How can a small protein grip a surface where greasy side chains and exposed backbone lie among charged groups? It has to cover the nonpolar parts without stripping water from charges that it cannot pair. That is the problem posed by this largely helical site on the PBS lyase HEAT domain protein repeat-containing protein from Thiothrix.

The target sequence is: MTDNNWRTFPRWMLEEHETDIRFNAQLSTGRAAEVTERIQREPATMQVLLKLLGDPRTALSTRIGIGVVMEDLAGTALLRQQVPKLGKLAGHPDARIRADACHYLGLSADQSAIMFLQTCHETDEDSEVREVAGDALAHLTQAG

The starting design, a minibinder of 87 residues, is: STMERLRFMGAYFMLLLKRSLRWVDDLEEALEERMEIVDKLKPNYFEKFLEDNPGVDEEELREEFERIRERFFERLEEAVEKEKRRR

Predicted complex (target, then binder):
């Protein structure tokens, strides 16, 4: 690192860093729809959104924007493909991130999310995480 | 209806704003921050919602957004008070 400068960084690292900055700016200022459109056009950029979600330093205004993107993608194949990574985030050390992940697992409408949500609902030490997981489970399993 | 969709979206934003209060140190500062965020974001979401729903009455939508804003502030104040008692 000490012998590196921006010119020696791999192009993919610079591009991801630029996308991170751009997504953060768009999400935090009410332009989440632009992020959704970018992700639909370039599905690999979903990983930048998940990186922001999993970073405890991500600002509240950005997290609200993440939620809007996830709502826009609710029930889509693109979001269902993220269930394994969201499930991993549901085990994150930060309870705030676990609660968000549980909510988004519910939005996925994917039955494989049930196992992650059941674990959080039954065993998570944080009462808010247990409540969010329970609500997401109810949504996915719908009594009927 | 278009207004039902708007109310569902508003409830979701409220959920996001409320649950993070558990993890802030200064609840009065957090309340002010969240009120500022709502007011900062509202115009862009209003314009986007109007664009996505071309049949909607713009004046009716504006009035509904104002009602949602008022409800947000009321519910945020309630959530802050609940968190104060929990601590």

All structures and binding effects described here are computed, not measured. The binder meets the target with its first two helices. Each mutant is made from the working design, the best binder so far, and compared with it.

What happens on changing tryptophan 23 to isoleucine, where the binder's first helix rests against the target's Ala95, Arg96 and Glu128? The mutant scores far below the working design, and no reliable bound arrangement emerges. A broad indole ring can probably cover the alanine and the hydrocarbon stems of the charged residues in a way that a short, branched side chain cannot.

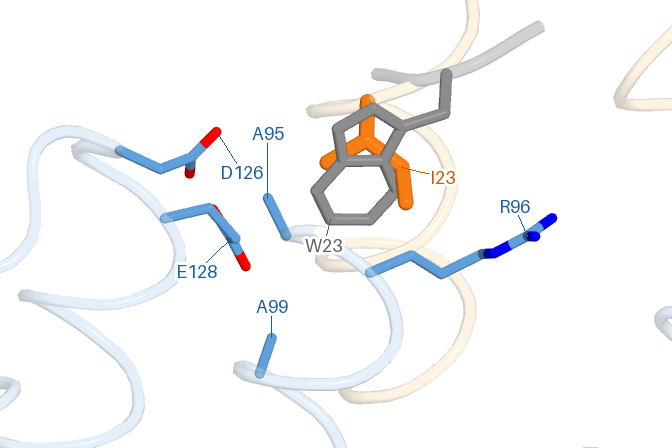
Tryptophan 23 to isoleucine, overlaid on the earlier pose, with the old side chain gray, the new one orange and target residues, including Ala95, Arg96 and Glu128, blue. Each close-up shows one of several predicted models, with close polar atoms joined by dashes; the text follows the consensus of the predictions, so the two can differ.

What about arginine 22 to asparagine together with isoleucine 37 to glutamate? The arginine grazes the target's Asp126, Ser127 and Glu128, while the isoleucine, on the second helix, lies against its Leu60 and Ser61. The pair is predicted to weaken binding greatly, and the binder cannot be placed with confidence. Burying a charge beside a leucine is a plausible cost, though either substitution could be responsible.

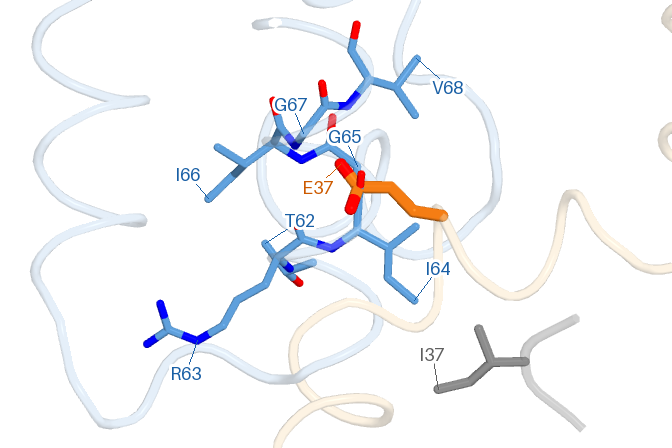
Isoleucine 37 to glutamate, overlaid on the earlier pose, near target residues including Arg63, Ile64 and Gly65.

How does isoleucine 37 to tyrosine fare alone, at that same contact with the target's Leu60 and Ser61? It comes out far behind in the prediction, with no dependable pose. The space may suit a compact hydrocarbon better than a long ring with a polar tip.

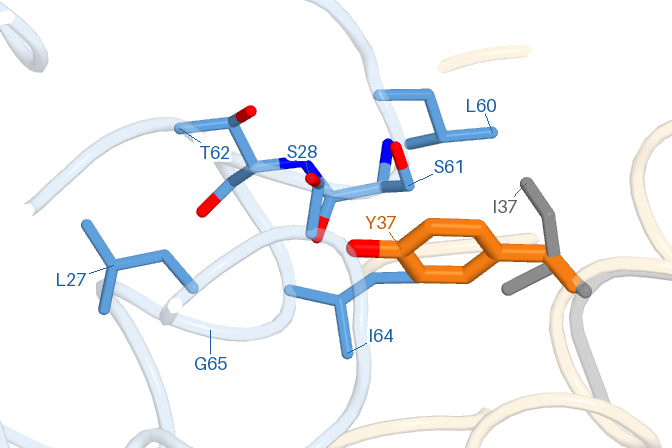
Isoleucine 37 to tyrosine, overlaid on the earlier pose, near the target's Leu60, Ser61 and Ile64.

The binder's nearby Arg34 also leans on the target's Leu60, so what follows from arginine 34 to alanine? The mutant underperforms in silico, and its placement is uncertain. Arginine's long stem may provide cover for the leucine that a methyl group cannot.

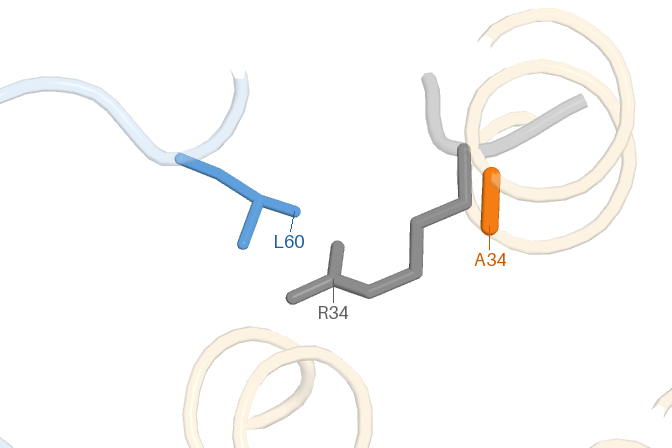
Arginine 34 to alanine, beside the target's Leu60.

On the first helix, Arg19 forms a salt bridge with the target's Asp100. What does arginine 19 to lysine do? It is predicted to destabilize the complex severely, leaving no trustworthy pose. Positive charge alone seems insufficient to replace arginine, whose flat guanidinium group differs from lysine's amine in reach and hydrogen-bond geometry.

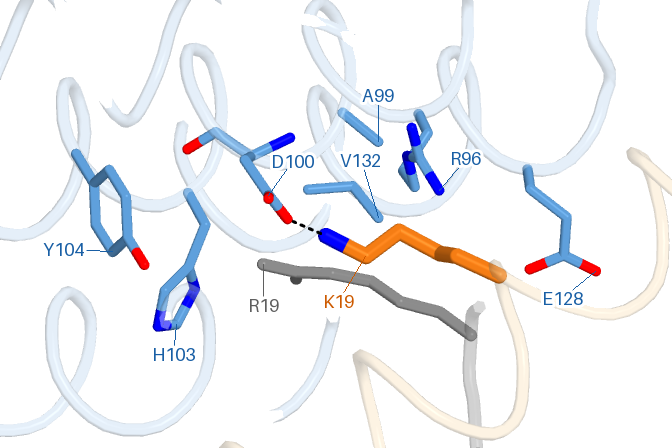
Arginine 19 to lysine, near the target's Asp100, His103 and Glu128.

What comes of arginine 22 to histidine, where the old side chain only brushes the target's Asp126, Ser127 and Glu128? This mutant scores above the working design and takes its place. The histidine hydrogen-bonds to Asp126 and rests on Glu128, so a compact ring probably turns a loose encounter into a defined contact.

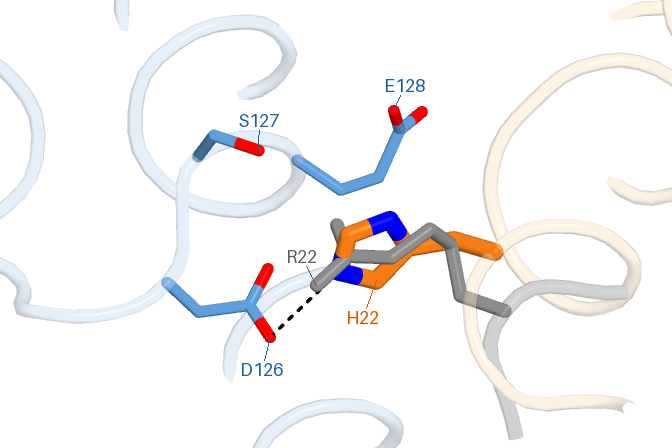
Arginine 22 to histidine, beside the target's Asp126, Ser127 and Glu128.

Arg7, on the binder's first helix, has no lasting contact with the target. How does arginine 7 to asparagine compare? It comes out ahead in the prediction and is kept. The asparagine makes no steady contact either, but the binder's Arg19 now lies against the target's His103 and hydrogen-bonds to it. The effect may be indirect, since contacts at position 7 do not explain it.

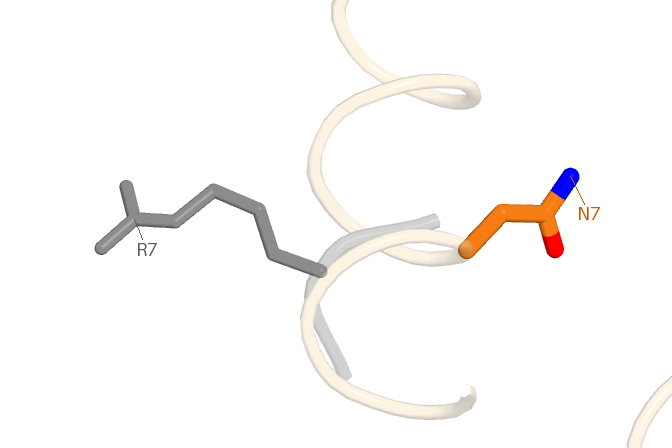
Arginine 7 to asparagine, with the old binder overlaid on the new pose and no target residue close enough to draw.

What if arginine 19 to lysine accompanies asparagine 44 to glycine? The arginine engages the target's Asp100, His103 and Glu128, while the asparagine, on the second helix, hydrogen-bonds to the target backbone at Thr29 and touches Gly30 and Arg31. The mutant underperforms by a wide margin in silico and yields no convincing pose. The lysine could account for this, given its earlier result, so little can be concluded about the glycine.

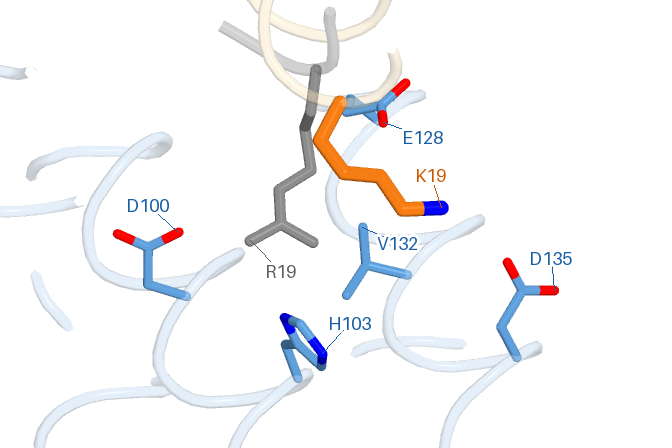
Arginine 19 to lysine, overlaid on the earlier pose, near the target's Asp100, His103 and Glu128.

What happens when the indole moves one helical turn, through serine 20 to tryptophan and tryptophan 23 to threonine? The serine touches the target's Leu60, and the tryptophan covers its Ala95, Arg96, Ala99, Asp126 and Glu128, hydrogen-bonding to Asp126. The mutant scores far below the working design. Trp20 takes over much of that patch, but Thr23 has no steady partner, and the binder's Leu17 and Arg19 release the target's Ile64 and His103, respectively. Reaching the patch from a different turn may disturb the neighbouring fit.

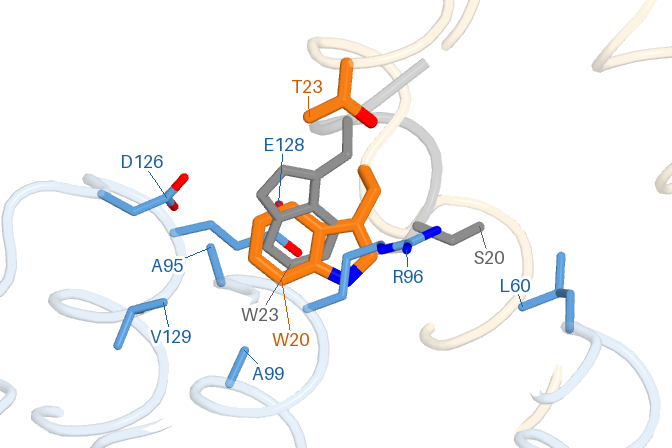
Serine 20 to tryptophan and tryptophan 23 to threonine, near the target's Leu60, Ala95, Arg96, Asp126 and Glu128.

How does returning histidine 22 to arginine play out, given the ring's contacts with the target's Asp126 and Glu128? It is predicted to weaken binding. The arginine hydrogen-bonds to the target's Ser127 instead, and the binder's Arg19 and Ser20 lose their holds on His103 and Leu60. New contacts from the binder's Tyr12 apparently do not compensate, which supports the preference for histidine.

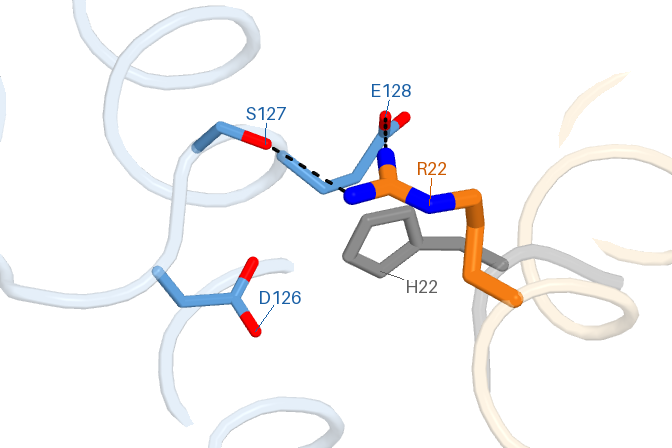
Histidine 22 to arginine, beside the target's Asp126, Ser127 and Glu128.

On the second helix, Tyr45 lies over the target's loop residue Gly30. What is the effect of tyrosine 45 to alanine? The mutant comes out behind in the prediction. Alanine scarcely reaches Gly30, and although the binder's Tyr12 gains contacts, its Phe13 and Arg19 lose the target's Val68 and His103. Glycine leaves backbone exposed, and covering it probably takes a larger side chain.

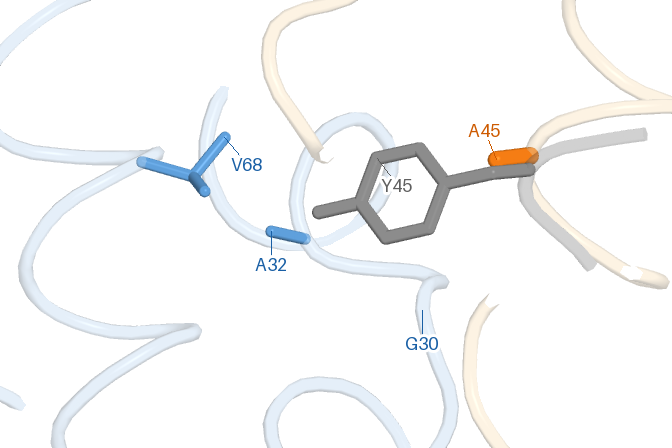
Tyrosine 45 to alanine, near the target's Gly30, Ala32 and Val68.

What about isoleucine 37 to phenylalanine with leucine 41 to phenylalanine? On the second helix, the isoleucine meets the target's Leu60 and Ser61, and the leucine its Thr29. The pair underperforms in silico. Both rings keep those partners and Phe41 adds the target's Ser28 and Gly30, but the binder's Arg34 leaves Leu60. The added bulk may crowd this face, though neither ring can be singled out.

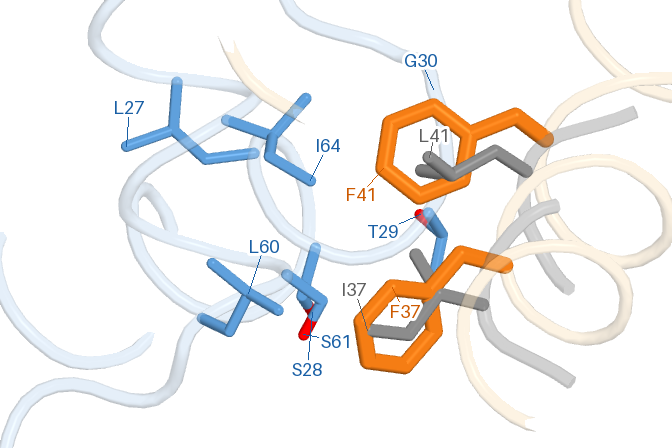
Isoleucine 37 and leucine 41 to phenylalanine, near the target's Ser28, Thr29, Gly30, Leu60 and Ser61.

Where does arginine 19 to threonine lead, when the arginine pairs with the target's Asp100 and contacts His103 and Glu128? The mutant scores about level with the working design and is not kept. Threonine only skims the target's Leu60 and Ile64, and the binder shifts, bringing its Ala11 and Tyr12 onto the target's Val68 and Leu27 while its Phe13 and Leu17 lose contacts. The new arrangement may offset the missing salt bridge, though the contacts do not explain why lysine fares so differently.

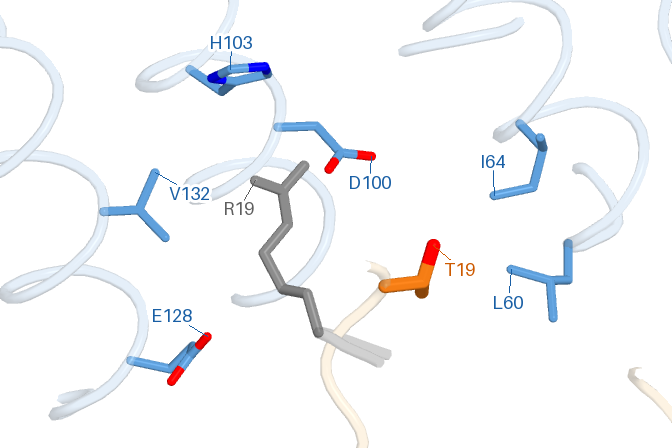
Arginine 19 to threonine, with target residues including Leu60, Ile64, Asp100 and His103.

What results from tyrosine 12 to threonine plus asparagine 44 to glycine? The tyrosine, on the first helix, hydrogen-bonds to the target backbone at Gly67 and touches Val68, Glu71 and His103, while the asparagine holds the target's Thr29 to Arg31 stretch. The pair is predicted to stabilize the complex, and both substitutions are carried forward. Thr12 hydrogen-bonds to Glu71, the backbones of Gly44 and Tyr45 bond to those of the target's Thr29 and Gly30, and the binder's Glu47 forms a salt bridge with Arg31. Smaller residues may allow a closer approach, but their separate shares are unknown.

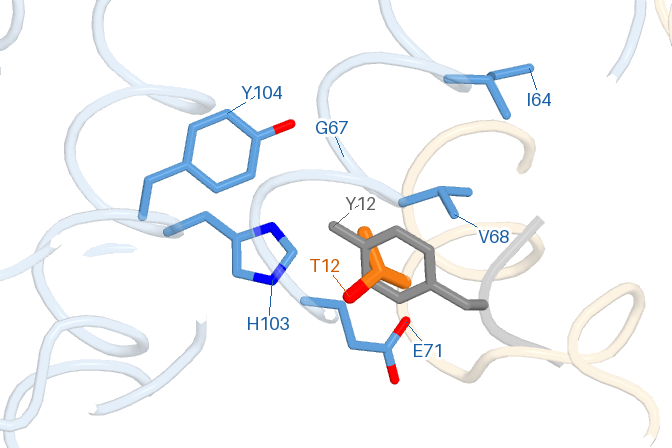
Tyrosine 12 to threonine, near the target's Gly67, Val68, Glu71 and His103.

How do phenylalanine 8 to arginine and phenylalanine 13 to alanine fare together? On the first helix, Phe8 has no steady partner and Phe13 rests on the target's Ile64. The mutant outperforms the working design in silico and replaces it. Arg8 and Ala13 merely brush the target's Glu71 and Ile64. However, the binder's Met9 settles on Val68, and its Arg5 and Arg19 form salt bridges with Asp72 and Glu128. The benefit may come from the helix reseating, and belongs to the pair jointly.

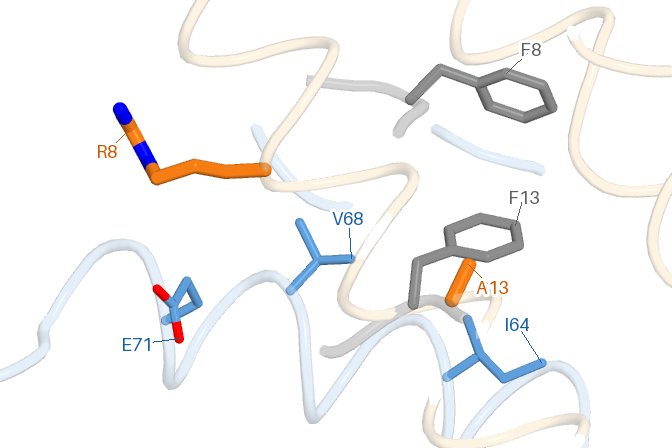
Phenylalanine 8 to arginine and phenylalanine 13 to alanine, near the target's Ile64, Val68 and Glu71.

What does tyrosine 45 to leucine do, where the tyrosine covers the target's Gly30 and shares a backbone hydrogen bond with it? Predicted binding is essentially unchanged, so tyrosine stays. Leucine preserves both interactions, and the binder's Lys40 reaches the target's Thr29. Set beside the alanine result, this suggests that bulk matters more here than an aromatic ring.

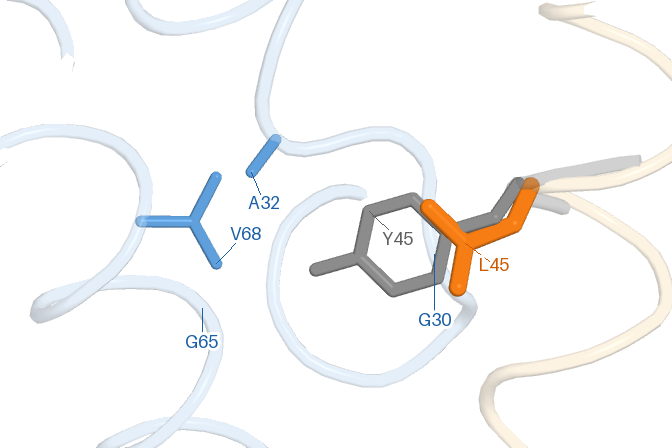
Tyrosine 45 to leucine, near the target's Gly30, Ala32 and Val68.

What follows from leucine 17 to phenylalanine with tyrosine 45 to phenylalanine, at the contacts with the target's Ile64 and Gly30? The mutant comes out about even in the prediction and is not adopted. The rings keep those partners and add the target's Leu60 and Val68, respectively, while the binder's Thr12 leaves Val68 and its Arg19 trades the Glu128 salt bridge for packing against His103. Gains and losses may cancel.

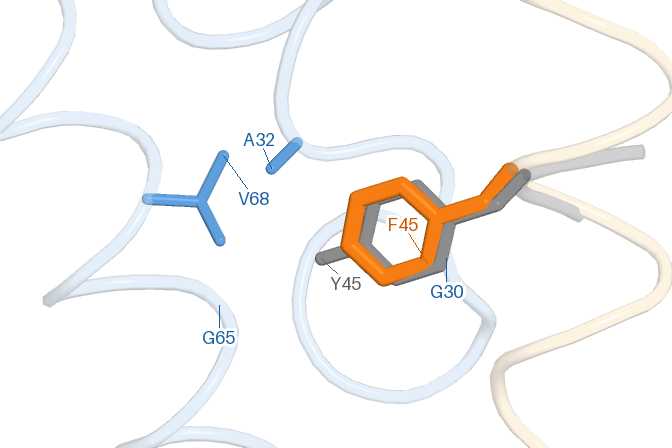
Tyrosine 45 to phenylalanine, near the target's Gly30, Gly65 and Val68.

The best design overall carries arginine 7 to asparagine, phenylalanine 8 to arginine, tyrosine 12 to threonine, phenylalanine 13 to alanine, arginine 22 to histidine and asparagine 44 to glycine. It scores far above the start, with a confidently predicted interface.

Its sequence is: STMERLNRMGATAMLLLKRSLHWVDDLEEALEERMEIVDKLKPGYFEKFLEDNPGVDEEELREEFERIRERFFERLEEAVEKEKRRR

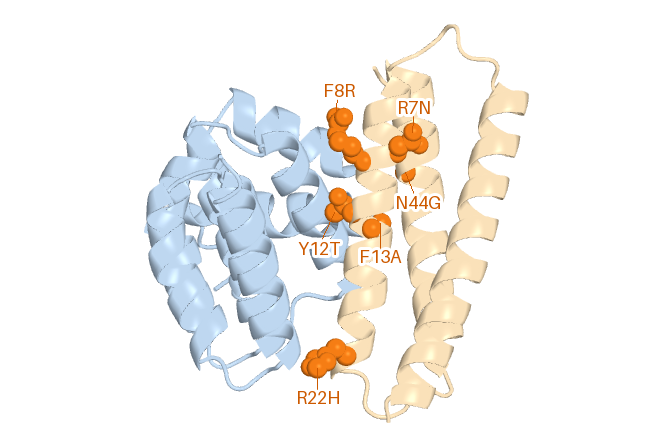
The whole final complex, with the target pale blue, the binder pale orange and side chains that differ from the start as orange spheres.

What, then, does this target want? On the binder's first helix, the predictions favor tryptophan at 23 over the target's Ala95 and Arg96, histidine at 22 bonding to Asp126, and arginine at 19 reaching His103 and Glu128. The binder's Met9, Leu16 and Leu17 give nonpolar cover to Val68 and Ile64, and its Arg5 pairs with Asp72. Smaller residues at 12 and 13 are favored in the combinations tried, as is asparagine at 7, away from the interface.

On the second helix, the predictions favor isoleucine at 37 against the target's Leu60 and Ser61. Along the target's Ser28 to Gly30, they favor leucine at 41, glycine at 44 (alongside threonine at 12) and a sizeable hydrophobic residue at 45, with the binder's Lys48 and Glu51 pairing with Glu37 and Arg31 nearby. They argue against replacing or moving the tryptophan, putting lysine at 19, trimming 34 or 45 to alanine, and bringing charge or aromatic bulk to 37.